The target is a ribbon-helix-helix domain-containing protein from Bacillota.

Target sequence: MNEEKKEWSVKISLFYREYQELKDIAYELDISVKKLVNKSIKYALKDYKENKSIKRSDKILFLEDDKLKVYSFKIKEKHYEKLKKISDKVDMNVKELVRCILSQYPSFVQQSEERLLEDIWRI

Starting nanobody (VHH) binder, numbered sequentially along the chain: QVQLQESGGGLVQAGGSLRLSCAASGTILRDNATGWYRQAPGKERELVASILPGDITGYADSVKGRFTISRDNAKNTVYLQMNSLKPEDTAVYYCAVIVVDESNPGSSKTYWGQGTQVTVSS

In silico complex, binder last:
Amino acid sequence: MNEEKKEWSVKISLFYREYQELKDIAYELDISVKKLVNKSIKYALKDYKENKSIKRSDKILFLEDDKLKVYSFKIKEKHYEKLKKISDKVDMNVKELVRCILSQYPSFVQQSEERLLEDIWRI
Amino acid sequence: QVQLQESGGGLVQAGGSLRLSCAASGTILRDNATGWYRQAPGKERELVASILPGDITGYADSVKGRFTISRDNAKNTVYLQMNSLKPEDTAVYYCAVIVVDESNPGSSKTYWGQGTQVTVSS
Repeated sequence: MNEEKKEWSVKISLFYREYQELKDIAYELDISVKKLVNKSIKYALKDYKENKSIKRSDKILFLEDDKLKVYSFKIKEKHYEKLKKISDKVDMNVKELVRCILSQYPSFVQQSEERLLEDIWRI
Repeated sequence: QVQLQESGGGLVQAGGSLRLSCAASGTILRDNATGWYRQAPGKERELVASILPGDITGYADSVKGRFTISRDNAKNTVYLQMNSLKPEDTAVYYCAVIVVDESNPGSSKTYWGQGTQVTVSS
């Protein structure tokens, strides 16, 4: 019997401070890091569909006094498939696309989710 | 083991351009963080540009718009294109790479090149 894989594991090198930022945003939004990553990919895929580009941070991130570590993230199958199609058109693999997305889109998710929460409580 | 070789330095007039190269052996730059540092006489070493996996690039304010970092994965080489050079860009330029230690996953190591001299005359 064919068993459809629902999630893919992607290994990404991040500085410890970058991973801590993911955890801090997830904590503030009361969601898991996994959910934050998948929402970040969703936002990035929407940008690609509309603008044929994915935003990335231009901040200097080479942190000599920090540790570069490999972190594993589980990606929904539907997101992975869309990223794979993009990787066939650009000089980046899925791992690199996710790395690029994680440099910018978690803050976009935070901004968007905080705005929705404010709107709910205003009622 | 991991070795980095800088090249492309030299003497250039103000307003000119140079392209620095950092060729690596013993590691794959595509998977690692690479930075260009510079150190002028009597000054502390400063990070001027960085490139991370996923082509995430960053620049010090003093070089933004003039310098461009890039990576050629086929040649395992990182470049620093330096345009509109000024006398204050005169320094020894070093590349550095931070490599994840696979045998000790909670740590990483930083490797440095020997440096290449850039001199910008007025």

All structures and outcomes here are computed, with each effect judged from a predicted interface and none measured in the laboratory.

Trial 1 makes the substitution G106A in the binder's CDR3, where the glycine grazes target K67 and K69. The result is a predicted gain, and the variant becomes the current lead. A106 forms no steady target contact. Elsewhere, binder I98 picks up target L63, while binder A33, Y37 and L47 lose their packing against target F62. These shifts do not explain the gain, though alanine may help by restricting the loop's flexibility.

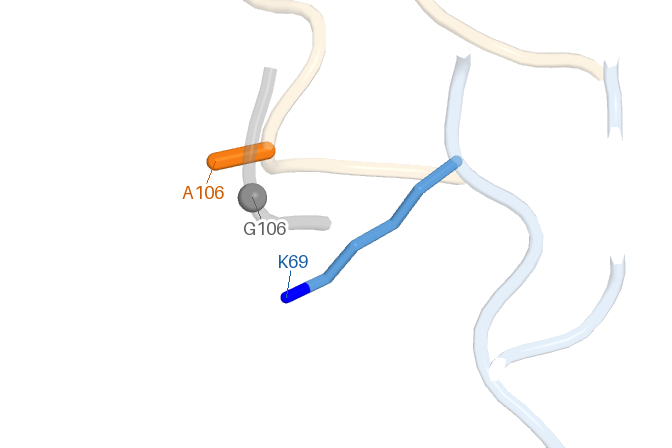
G106A near target K69, with the old side chain in gray, the new one in orange and target residues in blue. These views use one predicted model apiece and draw its polar contacts as dashes; the text follows the consensus of the predictions, so the two can differ.

Trial 2 introduces V100P in CDR3, replacing a valine that rests against target L68 and V70. A large predicted loss follows, and the model cannot place the binder with confidence. Proline removes the backbone NH and restricts the chain's angles, which may disrupt the shape CDR3 needs beside this target strand.

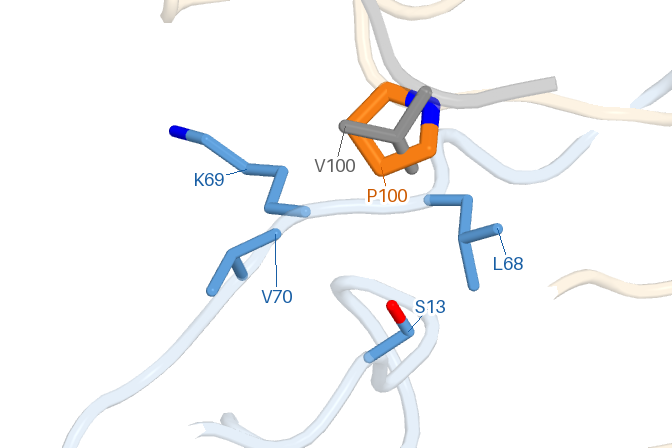
V100P with target S13, L68, K69 and V70.

Trial 3 tests G58K in CDR2, at a glycine in marginal contact with target D58 and I60. This gives a large predicted loss, with no reliable binding arrangement. Although lysine could in principle pair with target D58, there may be too little room for a long side chain so close to the target loop.

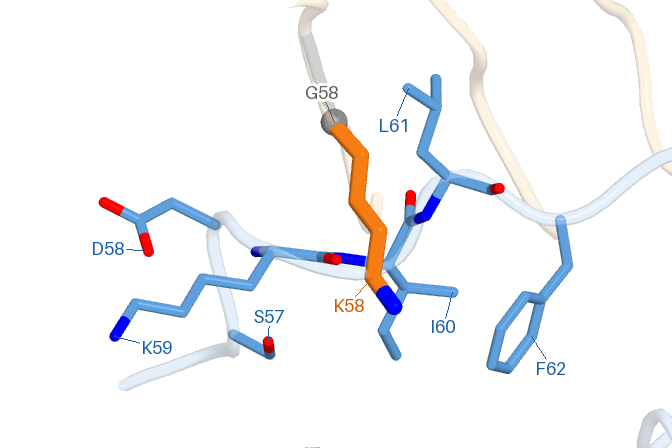
G58K, overlaid on the earlier design's pose, with target residues S57 through F62.

Trial 4 combines T57A and Y59V in CDR2. Binder T57 lightly touches target S57, D58 and K59, and binder Y59 brushes target D58. Together they yield a predicted gain, and both enter the current lead. The new side chains remain peripheral, with V59 also grazing target I60. Binder A33, Y37 and L47 regain target F62, while L47 leaves target L63 and binder G54 loses a backbone hydrogen bond to target R56. Smaller side chains may let the binder settle around F62, but neither substitution can be credited separately.

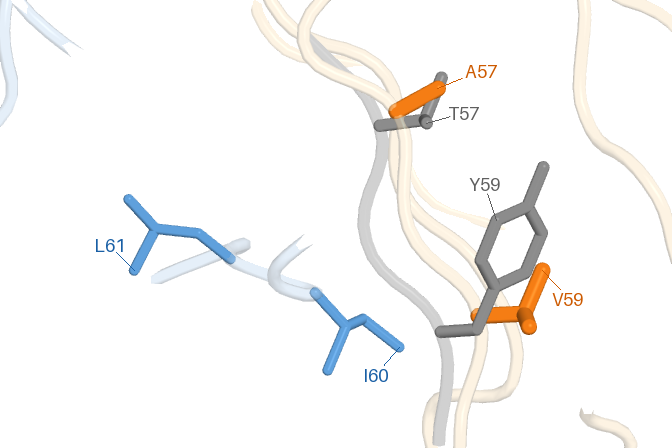
T57A and Y59V with target I60 and L61.

In trial 5, I98N replaces a CDR3 isoleucine that sits against target F15, F62 and L68. Predicted binding is essentially unchanged, so the current lead stands. Asparagine keeps the same neighbors, and new packing appears between binder S50 and target L61, binder P53 and target R99, and binder T110 and target F62. A polar residue of similar size seems tolerable on this hydrophobic patch, perhaps because the added contacts compensate.

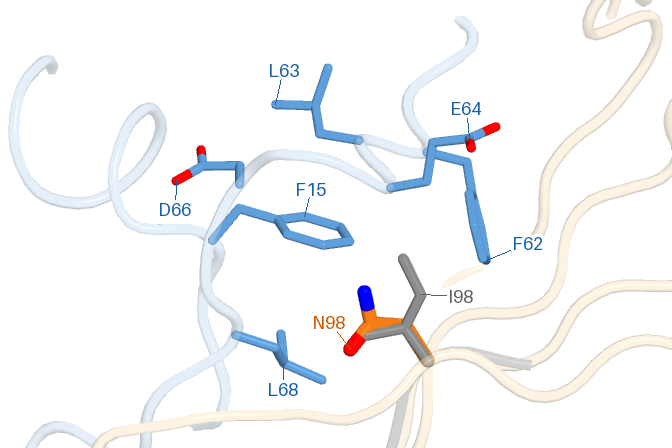
I98N with target F15, F62, L63, E64, D66 and L68.

Trial 6 makes S108Y in CDR3, where the serine lies against target L68 and hydrogen-bonds to its backbone. The predicted loss is large. Tyrosine keeps neither interaction and only skims target E64, D66, K67 and L68, while binder D31 loses its salt bridge to target K95. The ring is probably too bulky to sit as close to the target backbone as serine does.

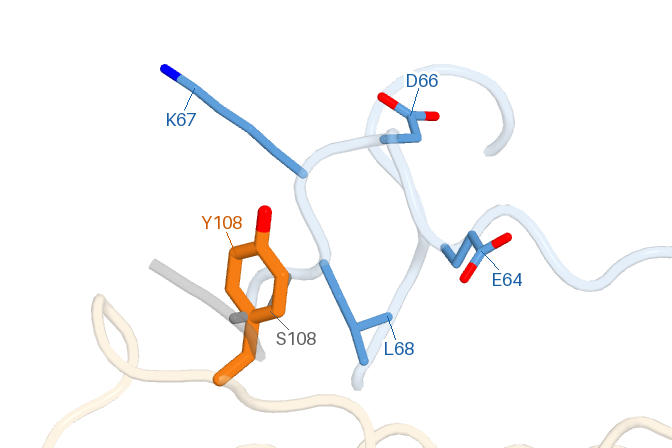
S108Y with target E64, D66, K67 and L68.

Trial 7 pairs D55G with V59Y in CDR2. Binder D55 makes a salt bridge and a backbone hydrogen bond with target R56 and contacts target M92, whereas binder V59 grazes target D58 and I60. The pair brings a large predicted loss and leaves the binder's placement uncertain. Removing the aspartate's charge and loosening the loop is a plausible cause, since earlier leads accommodate Y59, but the two effects are not separated.

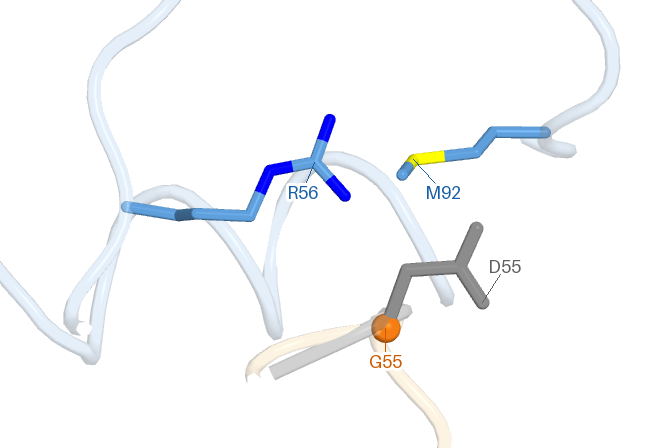
D55G, overlaid on the earlier design's pose, with target R56 and M92.

Trial 8 tries S108N, again replacing the serine that contacts target L68 and bonds to its backbone. There is no appreciable predicted change, and the serine stays. Asparagine hydrogen-bonds to the backbone of target D66 and L68 and lies against K67 and L68. A compact polar group apparently fits where tyrosine does not, although the added contacts bring no advantage.

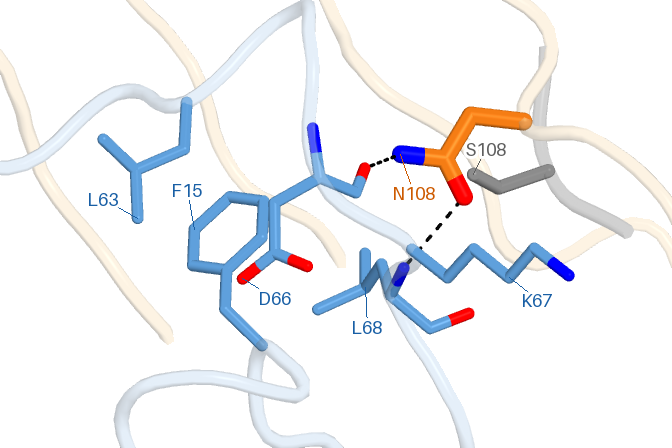
S108N with target F15, L63, D66, K67 and L68.

Trial 9 introduces A106Y at the CDR3 alanine, which in the current lead just reaches target K67. The prediction stays about level, and A106 is retained. Tyrosine leans on target K69, so there is room for a ring, but contact with a flexible lysine at the interface edge probably contributes little.

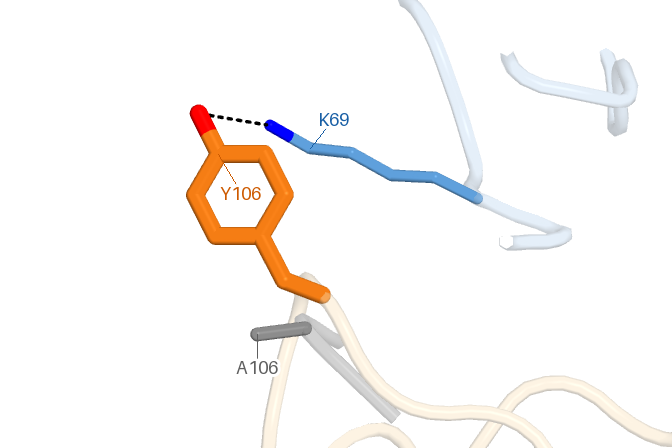
A106Y with target K69.

Trial 10 tests V97L in CDR3, at a valine with only faint contact to target F62. The substitution is neutral in the prediction and is not kept. Leucine touches F62 just as lightly, suggesting that its added bulk is not directed into the interface.

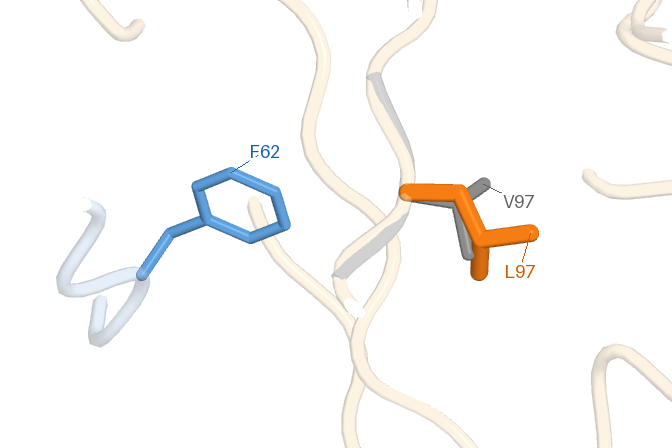
V97L with target F62.

Trial 11 makes A33L and G35F in CDR1. Binder A33 sits against target F15 and F62, and binder G35 grazes F62. The outcome is a large predicted loss. L33 now contacts target F15 and L68, F35 meets target L63, and binder Y37 and A96 both lose F62, with Y37 moving to L63. Binder R30 gains a salt bridge to target D91, but binder D31 loses its pairing with target K95 and approaches the like-charged target E96. The added bulk probably crowds F62 out of its pocket, though either substitution could be responsible.

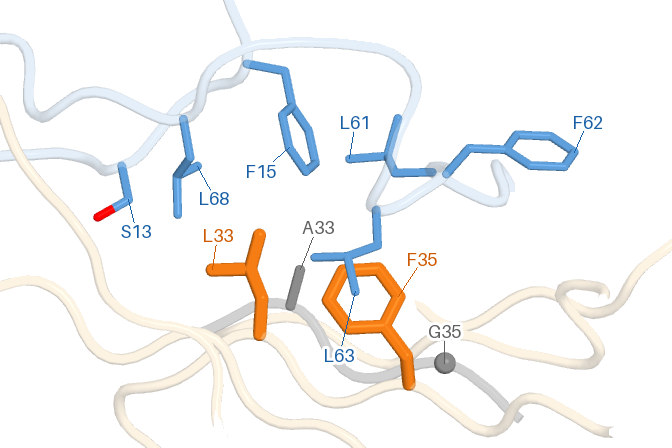
A33L and G35F with target S13, F15, L61, F62, L63 and L68.

Trial 12 places T110P in CDR3, where the threonine has no persistent target contact. A predicted gain results, and P110 joins the current lead. The proline packs against target F62 and E64, binder Y37 also reaches E64, and binder S50 meets target L61. Binder S108 gives up its packing and hydrogen bond with target L68, so these appear dispensable. The rigid, nonpolar ring likely extends the pocket around F62 and may steady the base of CDR3.

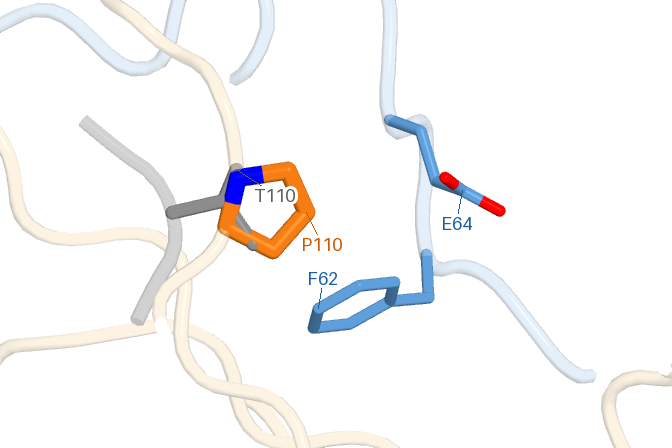
T110P with target F62 and E64.

Trial 13 combines A57K in CDR2 with A96W in CDR3. Binder A57 brushes target S57 and D58, while binder A96 lies against target F62. The variant shows a large predicted loss. K57 stays peripheral, W96 finds no stable target contact, binder A33 and Y37 lose F62, and binder S50 loses its hydrogen bond to the backbone of target L61. New contacts from binder L52, D55 and V100 to target F15, R56 and V70, respectively, do not make up for this. Tryptophan may disrupt the F62 pocket, although its effect is not isolated from that of lysine.

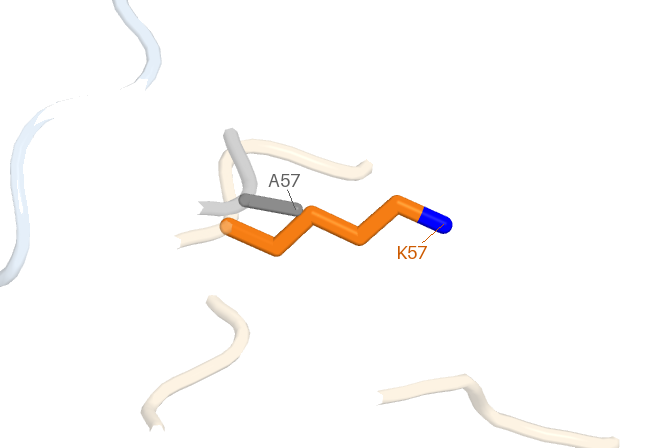
A57K, with no target residue close enough to be drawn.

Trial 14 makes G35Y alone, at the CDR1 glycine that lightly touches target F62. The predicted loss is large, and no dependable complex emerges. Together with the G35F-containing variant, this suggests that an aromatic ring here takes up space that F62 needs.

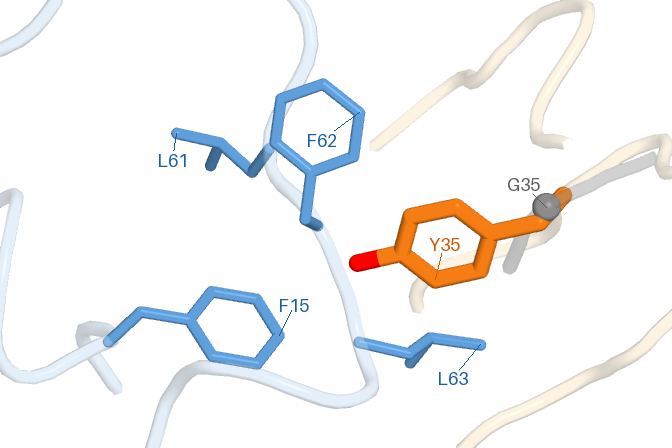
G35Y with target F15, L61, F62 and L63.

Trial 15 tests P110R, replacing the CDR3 proline that contacts target F62 and E64. It produces a large predicted loss. Arginine still lies against E64 and hydrogen-bonds to the backbone of target L63 and E64, but it no longer covers F62. Binder S50 loses its packing on target L61, while binder L52 and V100 gain target F15 and V70, respectively. The new polar bonds seem a poor exchange for proline's rigidity and its fit against the aromatic ring.

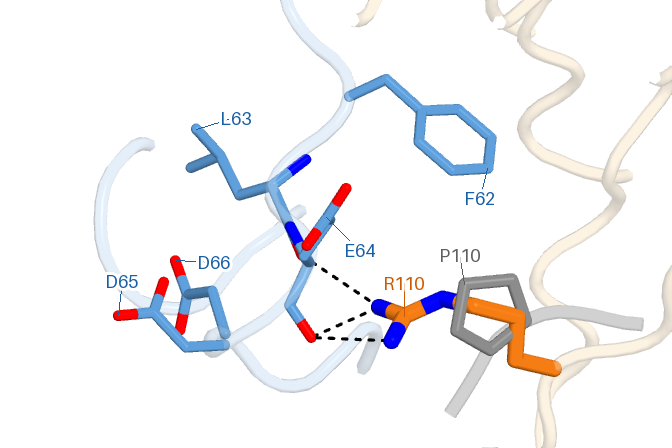
P110R with target F62, L63, E64, D65 and D66.

Trial 16 introduces V100A in CDR3, where the valine now rests on target L68 and K69. Neither a gain nor a loss is predicted, and the valine remains. Alanine keeps L68, and binder D31 gains a backbone hydrogen bond to target S13. Tolerance of a smaller side chain supports the inference that the loss with V100P arises from the backbone.

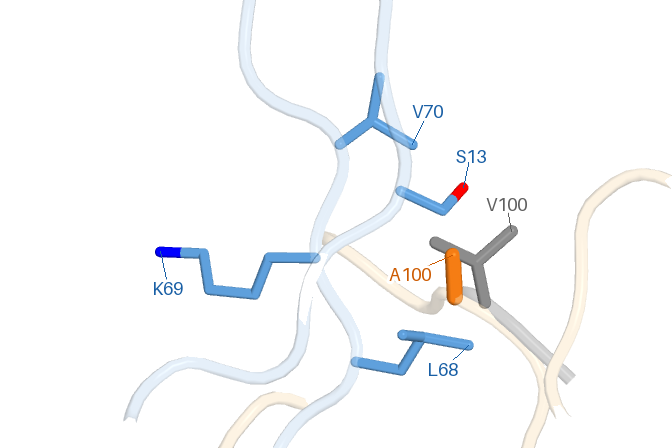
V100A with target S13, L68, K69 and V70.

The best design overall carries T57A, Y59V, G106A and T110P. It has a confidently modelled interface and shows a large predicted gain over the starting binder.

Final sequence: QVQLQESGGGLVQAGGSLRLSCAASGTILRDNATGWYRQAPGKERELVASILPGDIAGVADSVKGRFTISRDNAKNTVYLQMNSLKPEDTAVYYCAVIVVDESNPASSKPYWGQGTQVTVSS

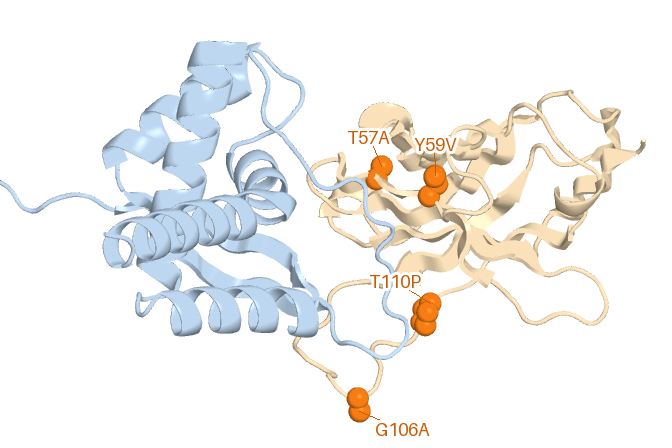
The final complex, with the target in pale blue, the binder in pale orange and side chains that differ from the start as orange spheres.

For this target, the predictions favor a snug, largely nonpolar pocket around target F62, lined by binder A33, Y37, L47, A96, I98 and P110. They favor glycine at binder position 35, proline at 110 and, less certainly, small residues at 33 and 96. Position 98, which also covers target F15 and L68, accepts either isoleucine or asparagine.

Around this pocket, the modelled interface pairs binder R30 with target E96 and acidic binder D55 with target R56 and M92. Binder S50 bonds to the backbone of target L61, nonpolar binder L52 and I56 lie against target R99, and I56 extends to target C100 and S103. Apart from D55, changed only in a pair, these positions are untested.

At the binder's edges, the predictions favor alanine at 57 together with valine at 59, glycine at 58, valine or alanine at 100, alanine or tyrosine at 106, and a compact polar residue at 108. They disfavor bulk in the F62 pocket, lysine at 58, proline at 100, tyrosine at 108, and trading the proline's packing at 110 for arginine's hydrogen bonds.